Mutating a nanobody against a CRM domain-containing protein

The target is a CRM domain-containing protein from Methanomicrobiales: MPTKYDTSGIQTLKPTIWVGKHGVTPEVAGEIRAQLEVRDMIKIKWLKNTPMDPLAVVNGTGGVVVATRGRTMVIARKRG

The starting nanobody, numbered sequentially rather than by an antibody scheme: EVQLVESGGGLVQPGGSLRLSCAASGFTFSIQAMYWVRQAPGKGLEWVSEIEGFEGETKYPDSVKGRFTISRDNAKNTLYLQMNSLRPEDTAVYYCAKLKLGYGPGGFDYRGQGTLVTVSS

Computed backbone of the complex, before any changes:
Amino acid sequence: MPTKYDTSGIQTLKPTIWVGKHGVTPEVAGEIRAQLEVRDMIKIKWLKNTPMDPLAVVNGTGGVVVATRGRTMVIARKRG
Amino acid sequence: EVQLVESGGGLVQPGGSLRLSCAASGFTFSIQAMYWVRQAPGKGLEWVSEIEGFEGETKYPDSVKGRFTISRDNAKNTLYLQMNSLRPEDTAVYYCAKLKLGYGPGGFDYRGQGTLVTVSS
Repeated sequence: MPTKYDTSGIQTLKPTIWVGKHGVTPEVAGEIRAQLEVRDMIKIKWLKNTPMDPLAVVNGTGGVVVATRGRTMVIARKRG
Repeated sequence: EVQLVESGGGLVQPGGSLRLSCAASGFTFSIQAMYWVRQAPGKGLEWVSEIEGFEGETKYPDSVKGRFTISRDNAKNTLYLQMNSLRPEDTAVYYCAKLKLGYGPGGFDYRGQGTLVTVSS
């Protein structure tokens, strides 16, 4: 069964945004939103010792967190 | 708008050193990977170095590994490339770059005007 989000290539995505100790700042959220306007999925990487925060991502960007692995998080554009 | 301005190129003898700088503006510099690429006369673009966001990992092709060091100053929105033990084959226009949104790896759509490095006796 196909899923709402095609996750077959997420392990090969290269991170494009890094999230530092201040978390999902307006600048981080803005960049995530900009990238999701032109890509279906992106991978972000959280710096060591920064708590990963899926709710901050969802609330700040409207994207969907579809996977986490280690310090990386894959975010998809919300399908309407 | 994204702007990248390279500087620091020049004429240097083989074995010499140069440090390139790239002033970045128009985007949140610290959270994104940055790259140096170069184009030798009559050749295509060659990737020279990558540095991850903040002060993350650095990567180099074998052709420059051990001789070149990429670094960044996130407070000054500036990218650097320290080039040591220069060789004539390092002669090229050097560009700093960031990835273009919307296409996959290899899309360096944002780059500056470049700075020429000439390595010659």

Every structure and binding outcome here is a computed prediction, not a measurement.

Q32, in the binder's CDR1 loop, only grazes the target's T16, W18 and E31. True or false: the Q32Y mutant is predicted to bind less tightly than the starting design?

Result: True, and by a wide margin. The tyrosine rests against the target's E31 and hydrogen-bonds to it, but the binder's neighboring I31 loses contact with target V28. The ring may be too bulky to fit without disturbing its neighbor.

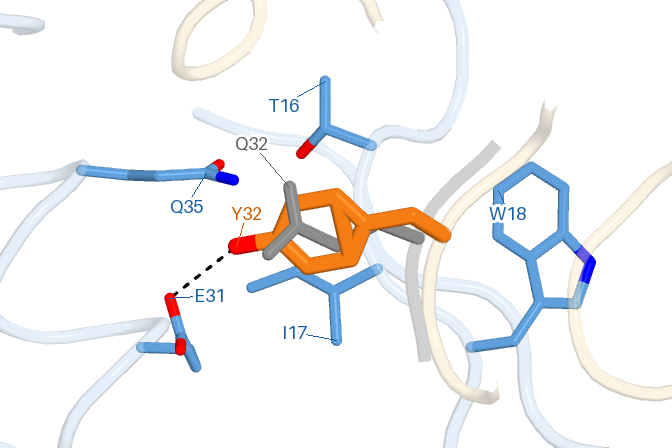
Q32Y, with the old side chain in gray, the new one in orange, and target residues T16, I17, W18, E31 and Q35 in blue. Each close-up shows one of several predicted models, with close polar atoms joined by dashes; the description keeps to bonds found in a majority of the models.

The binder's G53, in CDR2, lightly brushes the target's W18. How does G53K stack up against the running best, still the starting design?

Result: Far behind it in predicted binding. The mutant cannot be placed reliably on the target, so its contacts are unknown. Possibly there is no room for a long, charged side chain.

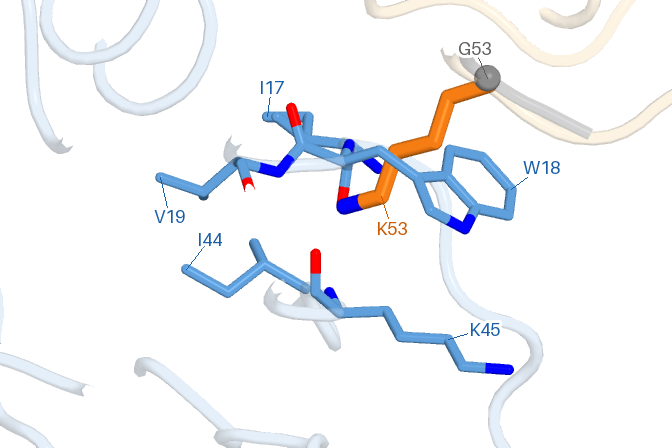
G53K laid onto the earlier design's pose, near target I17, W18, V19, I44 and K45.

Next door in CDR2, F54 lies against the target's W18, V19, G20 and L47. In what direction, if any, would F54H move binding?

Result: Downward, the prediction says. Histidine hydrogen-bonds to the target backbone at W18 and G20 and keeps most of the packing, but loses V19. This largely nonpolar patch seems to value a greasy ring above extra hydrogen bonds.

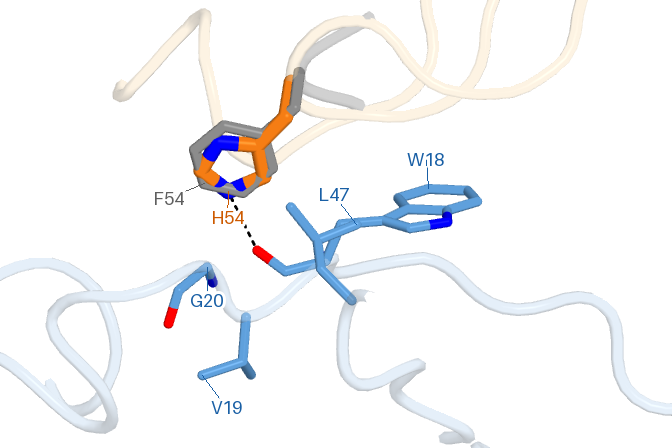
F54H beside target W18, V19, G20 and L47.

G53A adds just a methyl group to the CDR2 glycine that skims the target's W18. Is this binder weaker or stronger?

Result: Much weaker, as modelled, with no dependable pose. Since alanine and lysine both fare badly, the loop probably needs glycine itself, either for its size or for the backbone angles it allows.

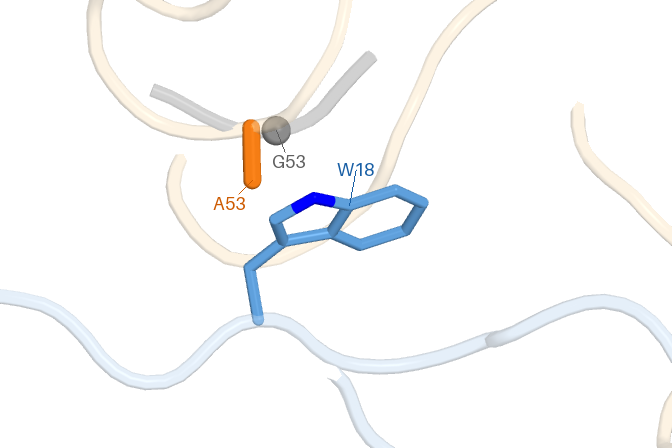
G53A next to target W18.

In CDR1, I31 nestles among the target's strand residue I17 and helix residues V28 and E31, while its backbone hydrogen-bonds to that of target W18. Does I31F raise binding?

Result: It doesn't; it sharply lowers predicted binding. No trustworthy pose emerges. Phenylalanine is hydrophobic too, but its broad ring may not fit between strand and helix.

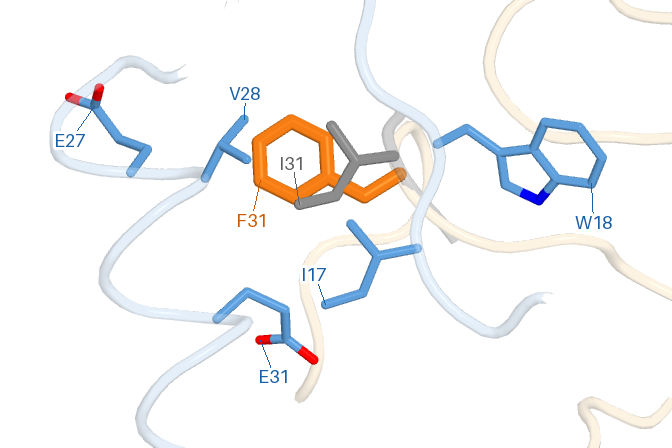
I31F among target I17, W18, E27, V28 and E31.

T28, also in CDR1, leans on E27 in the target's helix. If you tried T28Y, what would you anticipate?

Result: A decline in computed binding. Tyrosine still reaches E27, but the binder's I31 comes away from target V28. As with Q32Y, a large ring nearby appears to unseat the isoleucine.

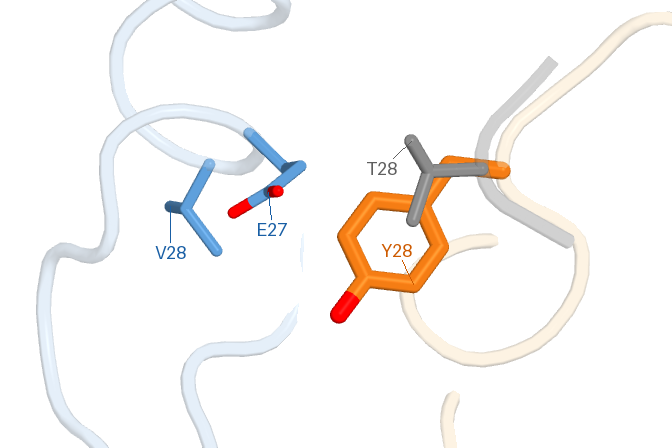
T28Y with target E27 and V28.

Over in CDR3, G102 makes only glancing contact with the target's V38 and R39. True or false: G102E is expected to bind less tightly than the running best?

Result: True, it is expected to bind less tightly. The glutamate merely brushes R39 and forms no salt bridge. It may pay the cost of bringing a charge to the interface without gaining a partner.

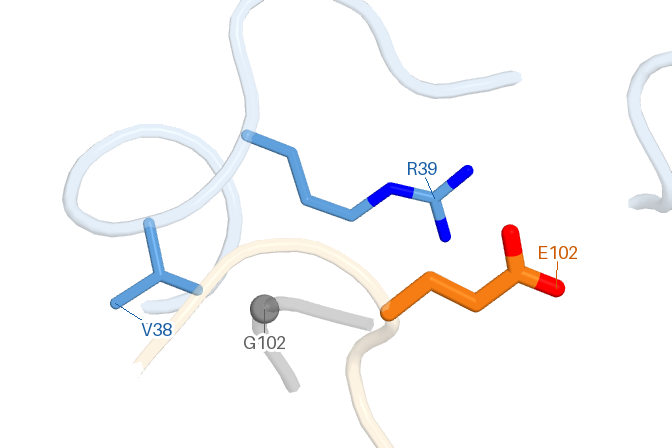
G102E near target V38 and R39.

I31G removes the CDR1 side chain that sits against the target's I17, V28 and E31. How does this mutant compare with the running best?

Result: Its predicted binding falls far behind, and its placement is uncertain. Glycine gives up the hydrophobic packing and probably loosens the loop. Together with I31F, this suggests a site that must be filled but not overfilled.

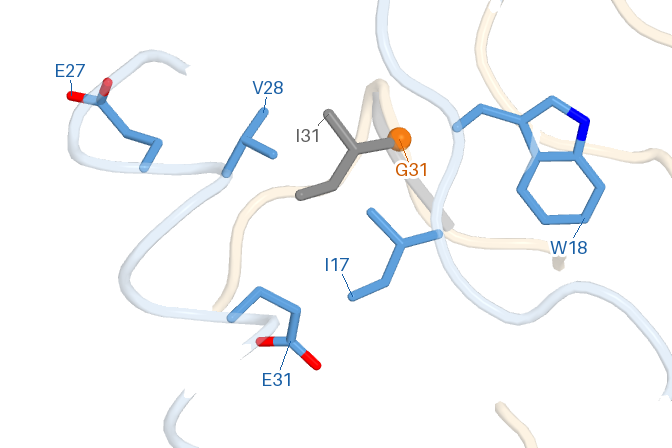
I31G laid onto the earlier design's pose, with target I17, W18, E27, V28 and E31.

Q32V puts a short, branched side chain in place of the CDR1 glutamine that grazes target T16, W18 and E31. Which way, if at all, does binding move?

Result: Upward in the prediction, making this mutant the running best. Valine settles against target E31, the binder's A33 gains a backbone hydrogen bond with target T16, and the binder's K98 forms a salt bridge with E31. Two contacts go: binder F54 with target V19, and binder L101 with target Q35. Valine is compact and favors an extended backbone, which may help CDR1 line up along the target's strand.

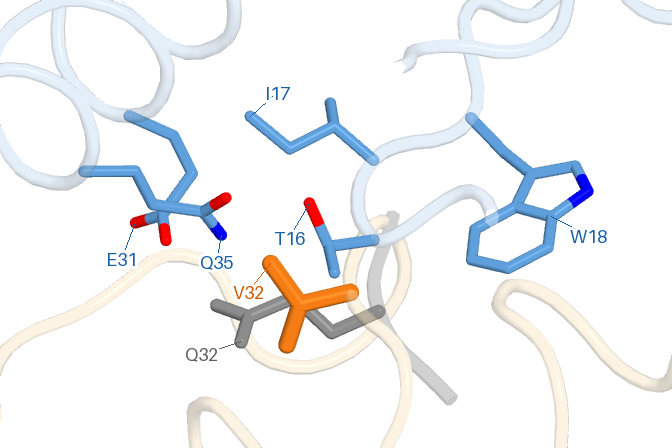
Q32V with target T16, I17, W18, E31 and Q35.

With Q32V carried forward, T28S trims a methyl group from the CDR1 threonine resting on target E27. Weaker or stronger?

Result: Weaker, by prediction. Serine hardly reaches E27. With tyrosine also unfavorable earlier, threonine looks like a good size for this spot.

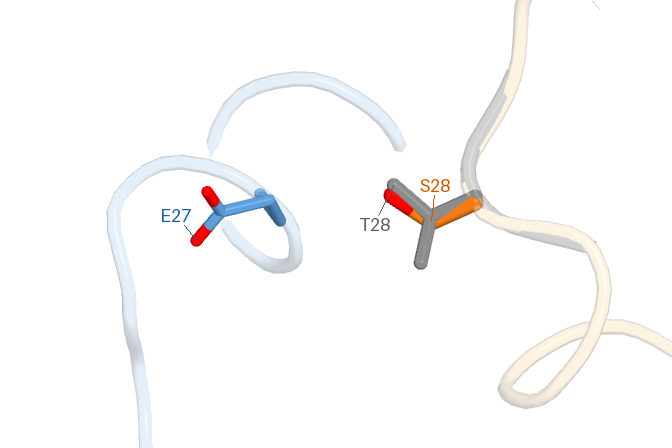
T28S beside target E27.

The binder's G56, in CDR2, has no consistent contact with the target. Does G56D raise binding?

Result: It doesn't; modelled binding drops. The aspartate packs against and hydrogen-bonds to target W18, and makes a salt bridge with target K45. These gains don't explain the decline, though losing a flexible glycine might.

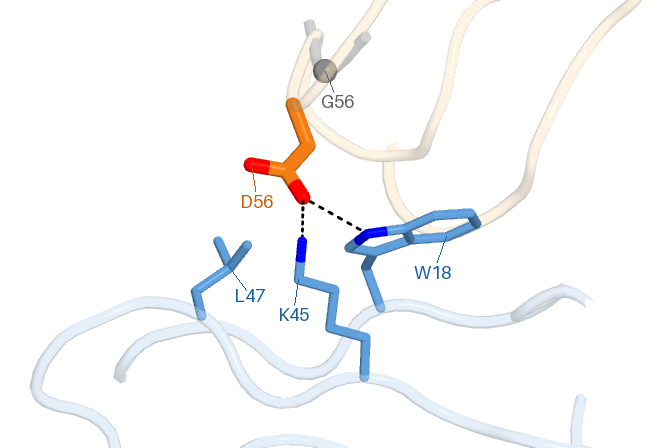
G56D with target W18, K45 and L47.

In CDR1, A33 touches the target's W18 and shares a backbone hydrogen bond with its T16. What would you anticipate from A33S?

Result: A decline in predicted affinity. Serine keeps the backbone bond but loses the packing against W18. A polar hydroxyl is probably a poorer neighbor for that ring than a plain methyl group.

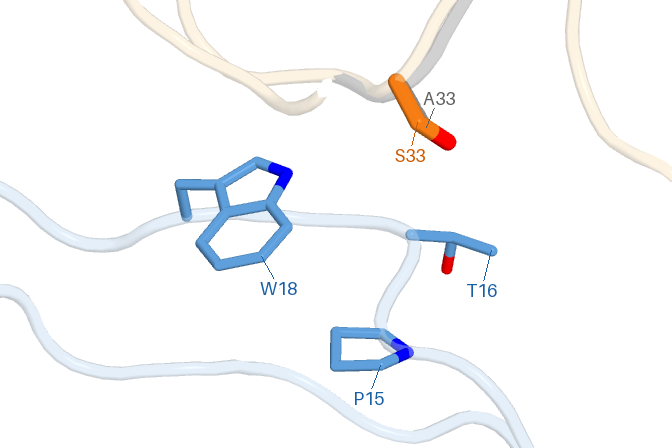
A33S near target P15, T16 and W18.

V32F enlarges the CDR1 valine that sits against target E31. True or false: this mutant is predicted to bind less tightly than the running best?

Result: True. Phenylalanine still contacts E31, but the pose shifts. The binder's E52 gains a salt bridge with target K45, and its F54 and L101 regain target V19 and Q35, respectively. Meanwhile, its A33 backbone bond and K98 salt bridge both disappear. That pair may matter more, and a ring at position 32 again seems too large.

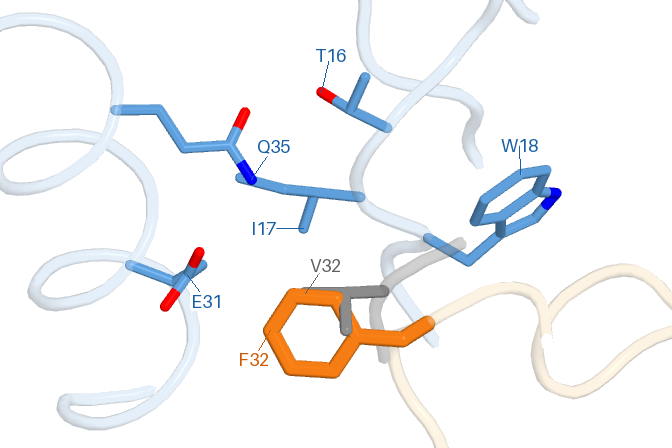
V32F with target T16, I17, W18, E31 and Q35.

In the running best, CDR3's G102 just skims the target's R39. How does G102L stack up on binding?

Result: Ahead in the prediction, so it joins Q32V in the running best. Leucine itself only brushes target L13 and R39, but the binder's D109 gains a salt bridge with R39. The benefit may be indirect, with a nonpolar side chain settling CDR3 in a way that glutamate, tried before Q32V, does not.

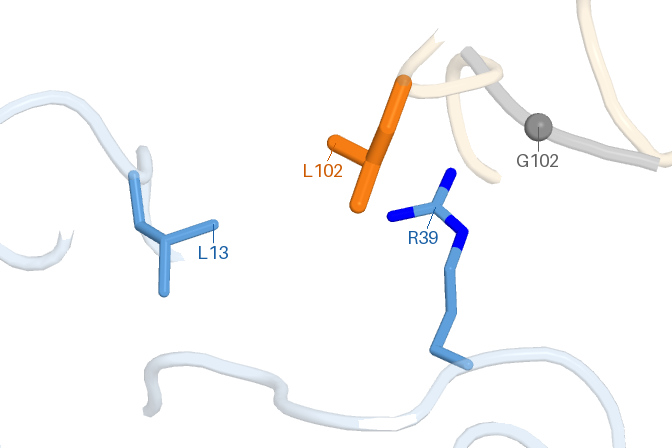
G102L near target L13 and R39, with the earlier binder laid onto the mutant's pose.

K100, in CDR3, makes a backbone hydrogen bond to the target's R39. In what direction, if any, would the charge reversal K100E move binding?

Result: No direction; computed binding stays about where it is, and lysine remains. Glutamate keeps the hydrogen bond and adds a salt bridge with target K14. The backbone contact may be what counts, since salt bridges often repay little more than the cost of shedding water.

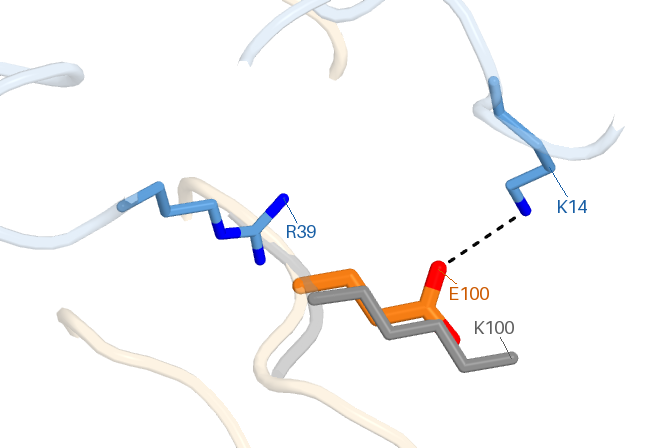
K100E with target K14 and R39.

A33P replaces the CDR1 alanine that rests on target W18 and bonds to the backbone of target T16. Is the binder weaker or stronger?

Result: Weaker, as modelled. Proline lies against both residues, but it has no amide hydrogen to donate, and the backbone bond is gone. The binder's D109 also loses its salt bridge with target R39. Those losses probably outweigh the added packing.

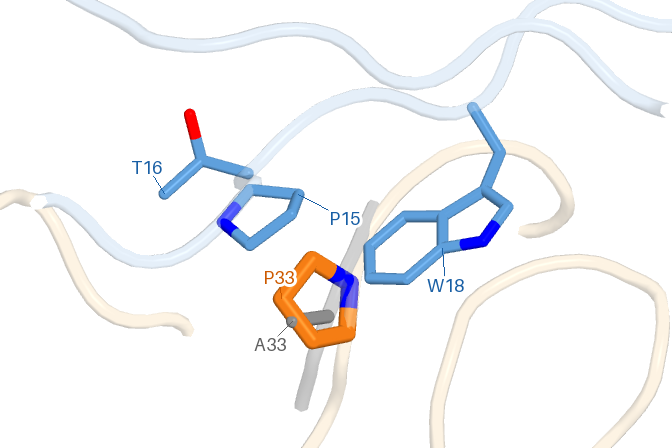
A33P beside target P15, T16 and W18.

The binder's E52, in CDR2, lies against the target's W18. Does shortening it with E52D raise binding?

Result: It doesn't; predicted binding is essentially flat, and glutamate stays. Aspartate keeps both the charge and the contact with W18, so the exact length seems to matter little.

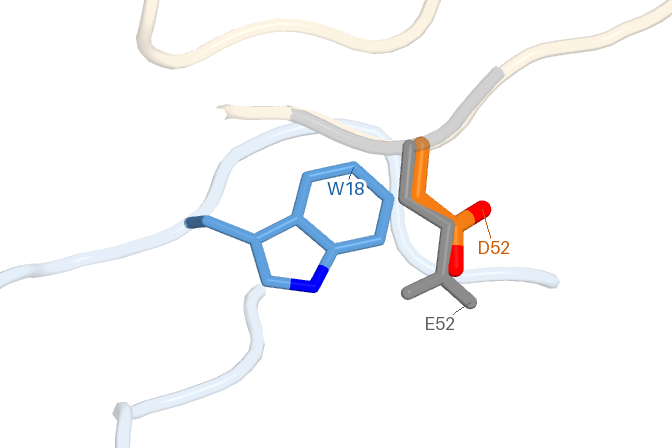
E52D next to target W18.

The best design overall carries Q32V and G102L. It has a confidently modelled interface and is predicted to bind more tightly than the starting nanobody.

Its sequence: EVQLVESGGGLVQPGGSLRLSCAASGFTFSIVAMYWVRQAPGKGLEWVSEIEGFEGETKYPDSVKGRFTISRDNAKNTLYLQMNSLRPEDTAVYYCAKLKLLYGPGGFDYRGQGTLVTVSS

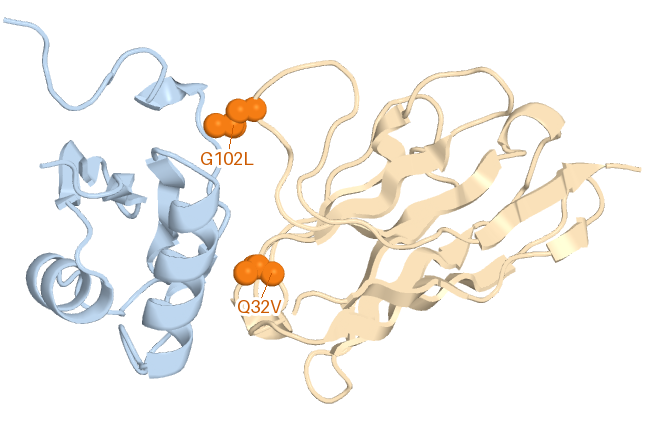
The final complex, with the target in pale blue, the binder in pale orange, and the Q32V and G102L side chains as orange spheres.

So what does this target want from a binder? The predictions favor a CDR1 that pairs backbone to backbone with it, through binder I31 to target W18 and binder A33 to target T16. The preferred side chains along that loop are modest in size: threonine at 28 against target E27, isoleucine at 31 between strand and helix, valine at 32 against target E31, and alanine at 33 against target W18.

In CDR2, they favor glycines at 53 and 56 and a nonpolar ring at 54 over the target's W18, G20 and L47, while either acidic residue serves at 52. In CDR3, the favored design pairs K98 with target E31 and D109 with target R39, and rests L99 against target T16, Q35 and R39, though no mutation tests those three binder positions directly. Position 100 bonds through the backbone and accepts either charge, and position 102 does best with leucine among the residues tried.

The predictions discourage aromatic rings at binder positions 28, 31 and 32, trimming 28 or 31, serine or proline at 33, histidine at 54, glutamate at 102, and replacing either of those CDR2 glycines. They also caution against trusting a new hydrogen bond or salt bridge on its own, since several mutants gain one with no improvement in expected binding.